Replacements in a minibinder against a bacterial pectate lyase

Our target is a bacterial pectate lyase: MHCLGTCTLLNVWWEDVGEDAATFKGTSASQTMTIDGGGARKASDKVFQHNGPGTMYIRNFQVNDFGKLYRSCGNCKTQYKRNVVVDNVTATVPGKTLVGINTNYGDTAKLTRITIVGDSSRKIVPCEKYKGVTSGEPTKTGSGPDSTNCLYTTANITYQ

Our starting binder is: RDAVVDPAADHVVVADANPGRFDDADIENVRRLLAEKLPGADVEKLVYEPARRSSRRRAARFRVEVNGEPVRVAVLSNPRF

Co-folded model of the target and the binder:
Amino acid sequence: MHCLGTCTLLNVWWEDVGEDAATFKGTSASQTMTIDGGGARKASDKVFQHNGPGTMYIRNFQVNDFGKLYRSCGNCKTQYKRNVVVDNVTATVPGKTLVGINTNYGDTAKLTRITIVGDSSRKIVPCEKYKGVTSGEPTKTGSGPDSTNCLYTTANITYQ
Amino acid sequence: RDAVVDPAADHVVVADANPGRFDDADIENVRRLLAEKLPGADVEKLVYEPARRSSRRRAARFRVEVNGEPVRVAVLSNPRF
């Protein structure tokens, strides 16, 4: 599924995502993609891809068996500041990363009311930081909360 | 399976149901959902657009005004697991 501008997905369920469930391809920073309710399973790469500018909201959502819940495009030919807001999301193992963002383009990720289920060793990475590129491969640069890009604290995450 | 949404006017709305055809109760449930979840929607102006003569429809389609702008709504049969 592709959204070419502002769109809203309510109560959408992806039983077997494969590579990507939905891609936000907006053209203006004022455009938004909102996911409210639903869930996704079996996302080998990522559930949501963000290629254009603007903000993606992910709320009241469930994910399990995933690579990433959200990825800001690491190697798009044109790069933008992108924002993601993740609120009231339950992530169940197995899984790798909730959000991946490019800090060199000023990306932000705000995480609130996150529940992680079955991750006793705490291997799921809530926010993974990259140096994005316009060709070739992006580089992982770190992870974890900060005051600039990965906007959350440990109080925002509950382990069950 | 991919839906392409025009940036000027489209919202994709999916209900968790497998309704054959939409009756008045289904339409009212869509109106209630849009009133709750789609800010600025004038749900009193919600218009159900029956399927075209093509039989391969997986979505009920509607029109609604959001802040005075026409928005297309698609309600898909999307079974919850």

Every structure here is a prediction, and every verdict on binding is computed from those structures rather than measured.

1. We begin with p.Val12Tyr and p.Phe81Met. The binder's strand residue Val12 only grazes target Thr8 and Leu10, while its terminal Phe81 rests against target Trp13, Trp14, Glu15 and Arg41. Following these replacements, the target is predicted to be bound worse than by the starting design, our reference. No reliable pose emerges. Losing the aromatic ring may matter, but we cannot separate the two changes.

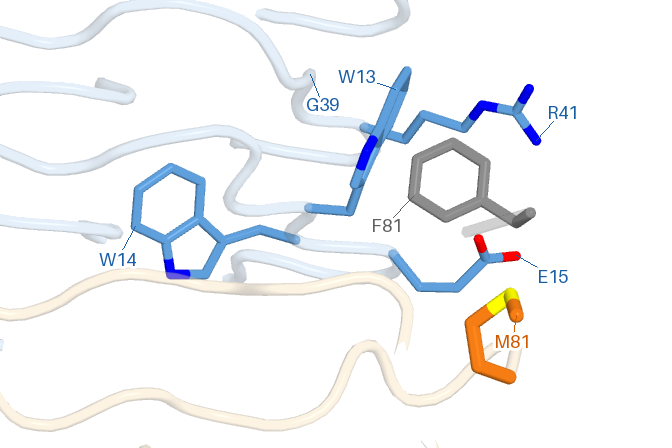
The p.Phe81Met site near target Trp13, Trp14, Glu15 and Arg41, with the variant laid onto the earlier pose, the old side chain gray, the new one orange and target residues blue. In every panel, a dashed line is a polar contact in that particular model; the text follows the consensus of the predictions, so the two can differ.

2. Now p.Phe81Leu, on its own, changes the ring lying against that same target patch. It seems from the prediction that this variant binds less strongly than the reference. Again the pose is uncertain. Leucine is hydrophobic too, so I infer that the patch prefers a broad, flat ring.

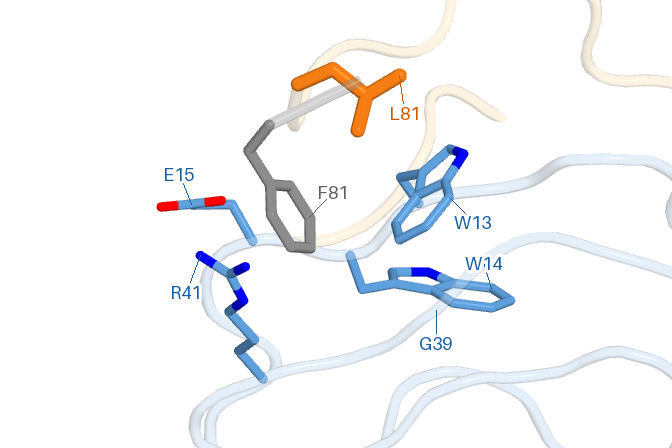
The p.Phe81Leu variant laid onto the earlier pose, beside target Trp13, Trp14, Glu15 and Arg41.

3. With p.Lys37Glu we move to the binder's first helix, where Lys37 lies against target Leu10 and forms a salt bridge with target Asp36. This replacement greatly weakens predicted binding. We get no trustworthy pose, but the chemistry suggests a reason: reversing the charge would turn attraction to Asp36 into repulsion.

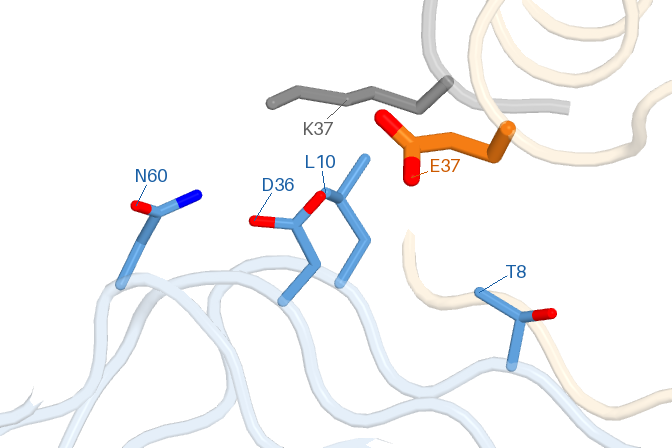
The p.Lys37Glu site with target Thr8, Leu10, Asp36 and Asn60.

4. Next door, p.Glu36Arg changes a binder helix residue with no consistent target contact. Once it is made, the binder is expected to grip the target more loosely than the reference does. The model cannot place this variant confidently, and the contacts do not explain why.

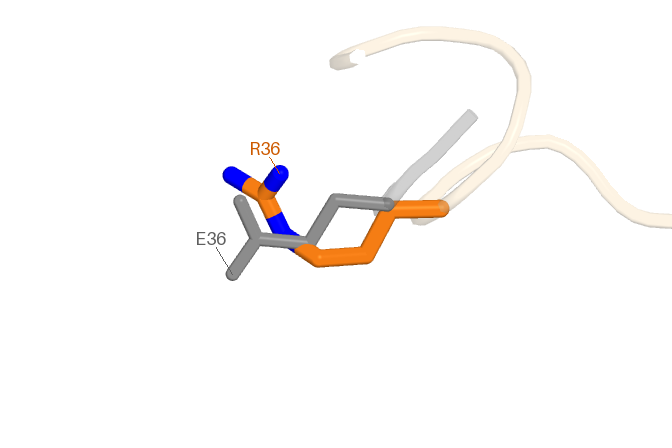
The p.Glu36Arg site, with no target residue near enough to draw.

5. Here we combine p.Ala15Phe and p.Phe81Glu. The binder's strand residue Ala15 just brushes target Leu10, and Phe81 covers the patch around target Trp13. The predicted effect on affinity is strongly detrimental. No dependable pose is found. Crowding at binder position 15 and a charge in place of the terminal ring could each contribute.

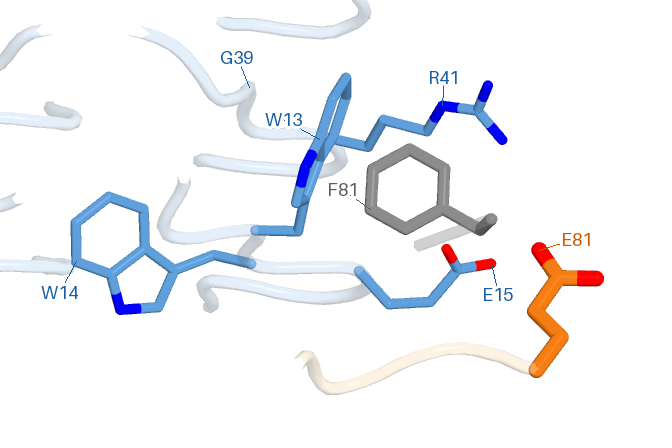
The p.Phe81Glu site laid onto the earlier pose, near target Trp13, Trp14, Glu15 and Arg41.

6. Take p.Arg80Asn, in the binder's terminal loop, where Arg80 leans on target Trp13. Following this replacement, we expect the target to be bound worse than by the reference. The pose is unresolved. Asparagine may lack the reach to cover the tryptophan, though that is only a guess about this particular reference.

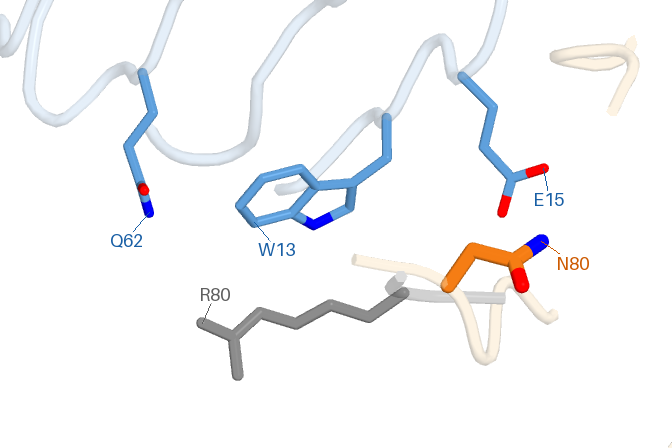
The p.Arg80Asn site with target Trp13, Glu15 and Gln62.

7. Consider p.Pro7Phe with p.Ala15Gly. Pro7, in the binder's first strand, touches target Leu4, and Ala15, in its second, skims target Leu10. It seems that this variant binds more strongly in the model, and it becomes our reference. Phe7 sits against target Met1 and forms backbone hydrogen bonds with target His2 and Leu4, while Gly15 pairs with the backbone of target Leu10. Nearby, binder Val4 gains contact with His2, and binder Asp6 with His2 and Leu4, while binder Asp2 leaves Met1 and binder Val5 leaves target Cys3. Replacing proline supplies a backbone NH, and glycine may let the strands approach, but neither replacement can claim the gain alone.

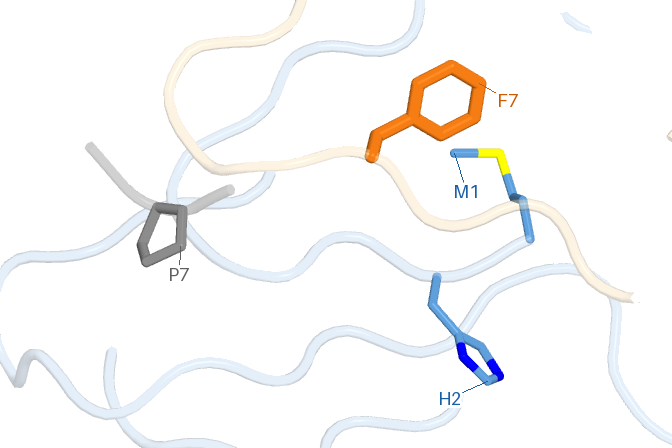
The p.Pro7Phe site with target Met1 and His2, the old binder laid onto the new pose.

8. We turn to p.Val13Ile. In the binder's second strand, Val13 hydrogen-bonds through its backbone to target Thr8 and Leu10 and touches target Leu9. The replacement strengthens predicted binding, so we carry it forward. Ile13 keeps those interactions and also reaches target Met1. Its extra carbon probably fills hydrophobic space while preserving the branched shape that suits a strand.

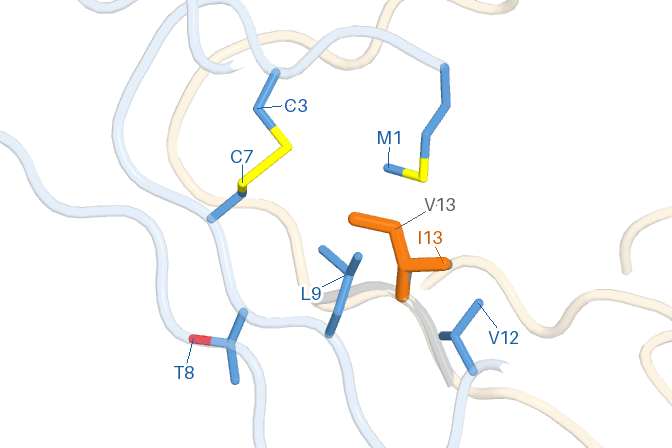
The p.Val13Ile site among target Met1, Cys3, Cys7, Thr8, Leu9 and Val12.

9. The next pair is p.Val5Glu and p.Val14Leu. Binder Val5 pairs with the backbone of target His2, and binder Val14 lightly touches target Leu10 and Val12. Once these are made, the modelled grip is looser than the reference's. Glu5 keeps the backbone bond and Leu14 settles against Leu10, but the binder's helix residue Leu33 loses its hold on Leu10. Leu14 may displace it, or giving up beta-branched valines may make the strands less stable.

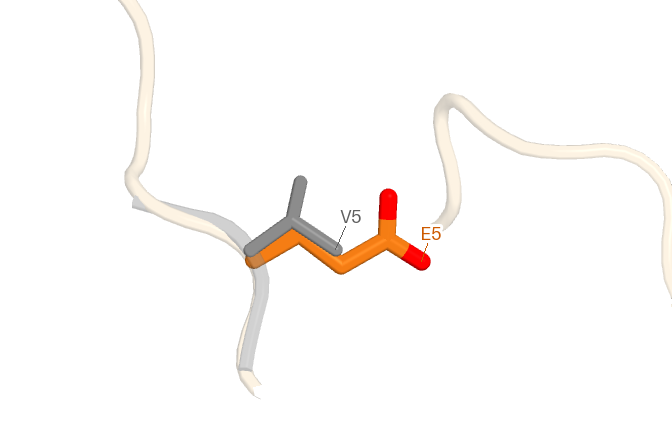
The p.Val5Glu site, with no target residue close enough to appear.

10. Now we have p.Phe7Val and p.Ile13Val. Both old residues touch target Met1 and pair with the target backbone, and Ile13 also touches target Leu9. The expected effect on affinity is strongly detrimental. The backbone bonds survive, Val7 touches Met1 and target Cys3, and binder Val12 picks up target Thr8, but Val13 no longer reaches Met1. Thinner hydrophobic packing is the likely cost. That agrees with variant 8, although the share due to position 7 is unknown.

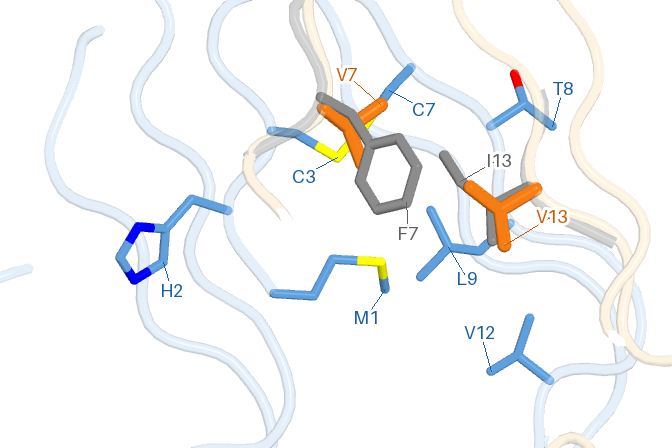
The p.Phe7Val and p.Ile13Val sites with target Met1, His2, Cys3, Thr8 and Leu9.

11. With p.Arg80Asp we revisit the binder arginine resting on target Trp13. Following this replacement, the target is predicted to be bound about as well as by the reference, which stays. Asp80 has no lasting contact, while binder Val12 gains target Thr8 and binder Phe81 gains target Val12. Why did asparagine cost something earlier? Perhaps the more extensive strand pairing now makes the arginine dispensable.

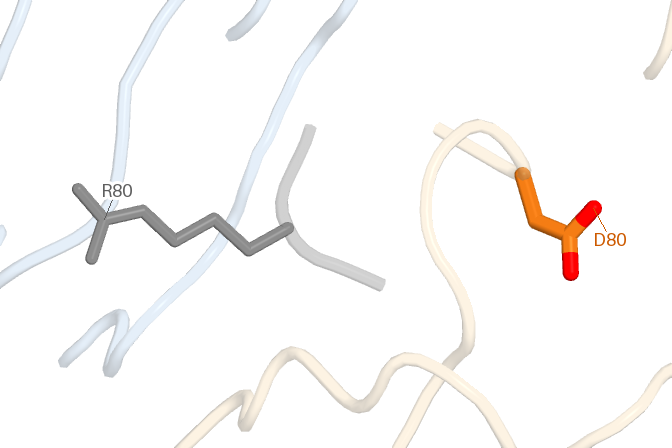
The p.Arg80Asp site, the old binder laid onto the new pose, with no target residue in drawing range.

12. Next comes p.Ala9His, in the loop between the binder's first two strands, where Ala9 nestles against target Gly5. This variant seems, by prediction, to bind less strongly than the reference. His9 still touches Gly5, and binder Val12 gains target Thr8. The contacts give no clear explanation, though a bulky ring may fit this turn poorly.

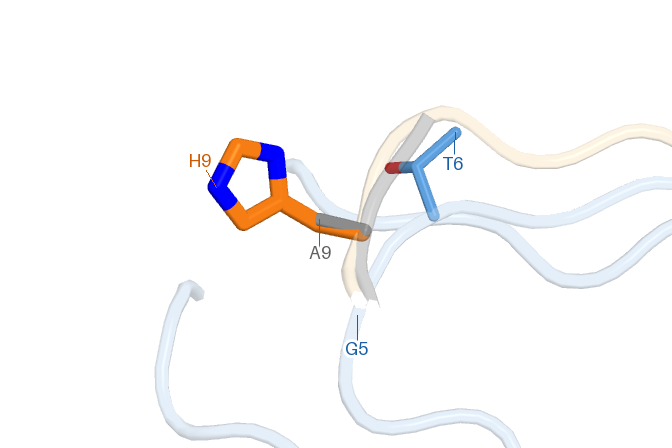
The p.Ala9His site beside target Gly5 and Thr6.

13. Look now at p.Asn78Ser. The binder's loop residue Asn78 lies against target Trp13 and hydrogen-bonds to its backbone. This replacement strengthens computed binding and joins the reference. Ser78 keeps the hydrogen bond without the packing, and binder Val12 gains target Thr8. Since that gain also appears in variants that do not improve, I suspect the benefit lies in making the same bond with a smaller side chain.

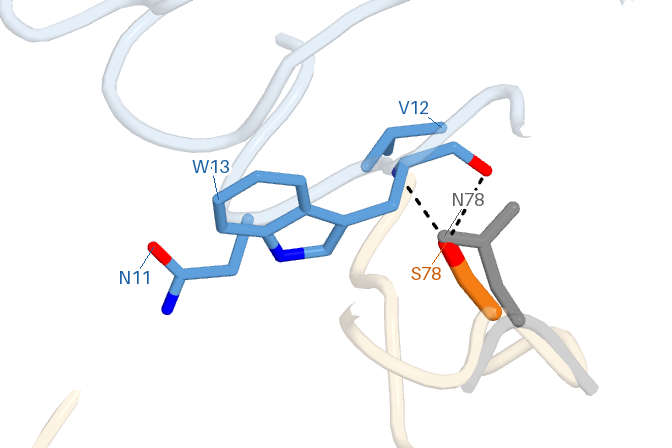
The p.Asn78Ser site with target Asn11, Val12 and Trp13.

14. We then pair p.Val14Ile with p.Pro79Arg. Binder Val14 by now sits against target Leu10, while the binder's loop residue Pro79 hardly meets target Trp13. Once both are made, the binder is expected to grip more tightly, and this becomes the reference. Ile14 stays on Leu10, and Arg79 remains marginal. Binder Val12 lets go of target Thr8, and binder Phe81 of target Trp14. Isoleucine may cover Leu10 more fully, but the contacts do not show which replacement helps.

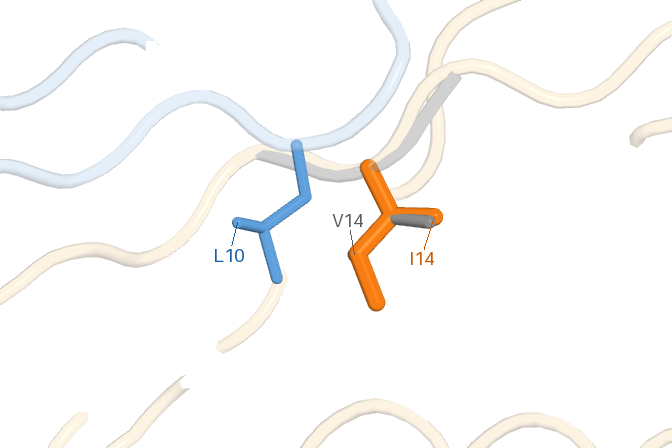
The p.Val14Ile site next to target Leu10.

15. Here is p.Gly15Ile, at the binder glycine that pairs with the backbone of target Leu10. The predicted effect on affinity is strongly detrimental. Ile15 touches target Val12 but loses that backbone bond. Binder Ser78 and Arg80 both lose target Trp13, although binder Phe81 regains target Trp14. The added bulk probably pushes the chains apart here.

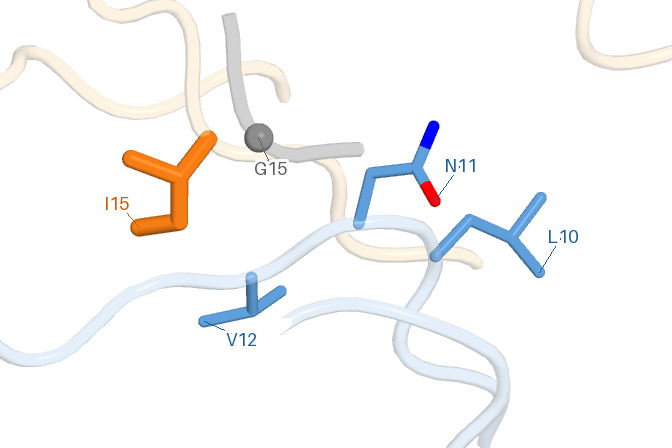
The p.Gly15Ile site with target Leu10, Asn11 and Val12.

16. With p.Gly15Asn we put a polar side chain on the same backbone partner of target Leu10. Following this replacement, predicted binding is far worse than for the reference. Asn15 keeps the backbone bond and touches target Asn11, so lost contacts are not the explanation. Taken with isoleucine, this suggests a site with little room, or one that needs glycine's backbone freedom.

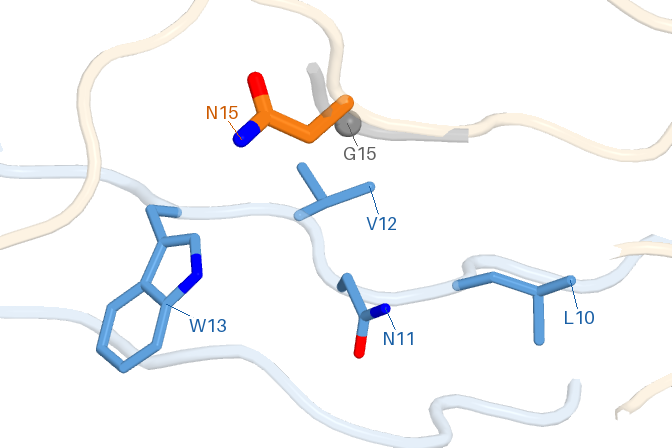
The p.Gly15Asn site with target Leu10, Asn11, Val12 and Trp13.

17. Consider p.Ile14Phe with p.Leu76Phe. Binder Ile14 rests on target Leu10, and Leu76, in the binder's fifth strand, only grazes target Met1. In the model, this variant seems to bind far less strongly than the reference. Phe14 still touches Leu10, Phe76 meets target Val12, and binder Ser78 now lies against target Trp13. The added contacts do not account for the drop, though either ring might strain the packing.

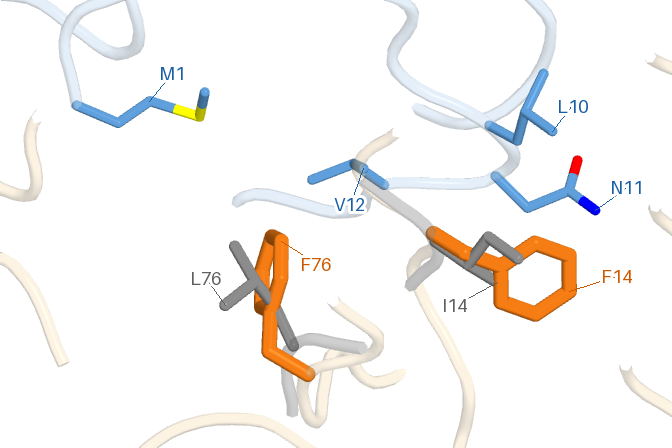
The p.Ile14Phe and p.Leu76Phe sites with target Met1, Leu10, Asn11 and Val12.

Our best design is therefore variant 14, carrying p.Pro7Phe, p.Val13Ile, p.Val14Ile, p.Ala15Gly, p.Asn78Ser and p.Pro79Arg. It is predicted to bind far better than the start, with a confidently modelled interface.

Its sequence is: RDAVVDFAADHVIIGDANPGRFDDADIENVRRLLAEKLPGADVEKLVYEPARRSSRRRAARFRVEVNGEPVRVAVLSSRRF

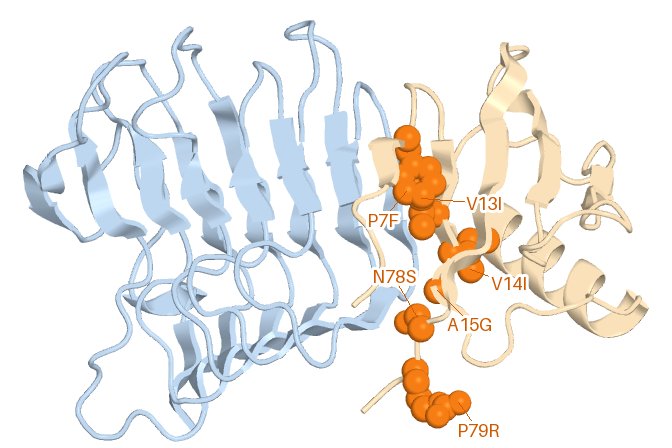
The whole final complex, with the target pale blue, the binder pale orange and side chains that differ from the start as orange spheres.

So what does this target want? The predictions favor backbone pairing along its first residues: binder Val5 and Phe7 with target His2, Phe7 also with Leu4, Asp10 with Thr6, His11 and Ile13 with Thr8, and Ile13 and Gly15 with Leu10. They favor hydrophobic cover over that pairing, with Phe7 and especially Ile13 on target Met1, and binder Val12, Ile14 and Leu33 around target Leu10. Elsewhere in the binder, they favor alanine at 9, glycine at 15, lysine at 37 opposite target Asp36, serine at 78 for the backbone of target Trp13, and an aromatic ring at 81 against target Trp13, Glu15 and Arg41. Position 80 appears more forgiving once the strands are well paired.

The predictions argue against bulk at binder positions 9 and 15, negative charge at 37, arginine at 36, shortening Ile13 and giving up the ring at 81. They also disfavor phenylalanines at 14 and 76 together, even though that pair adds contacts.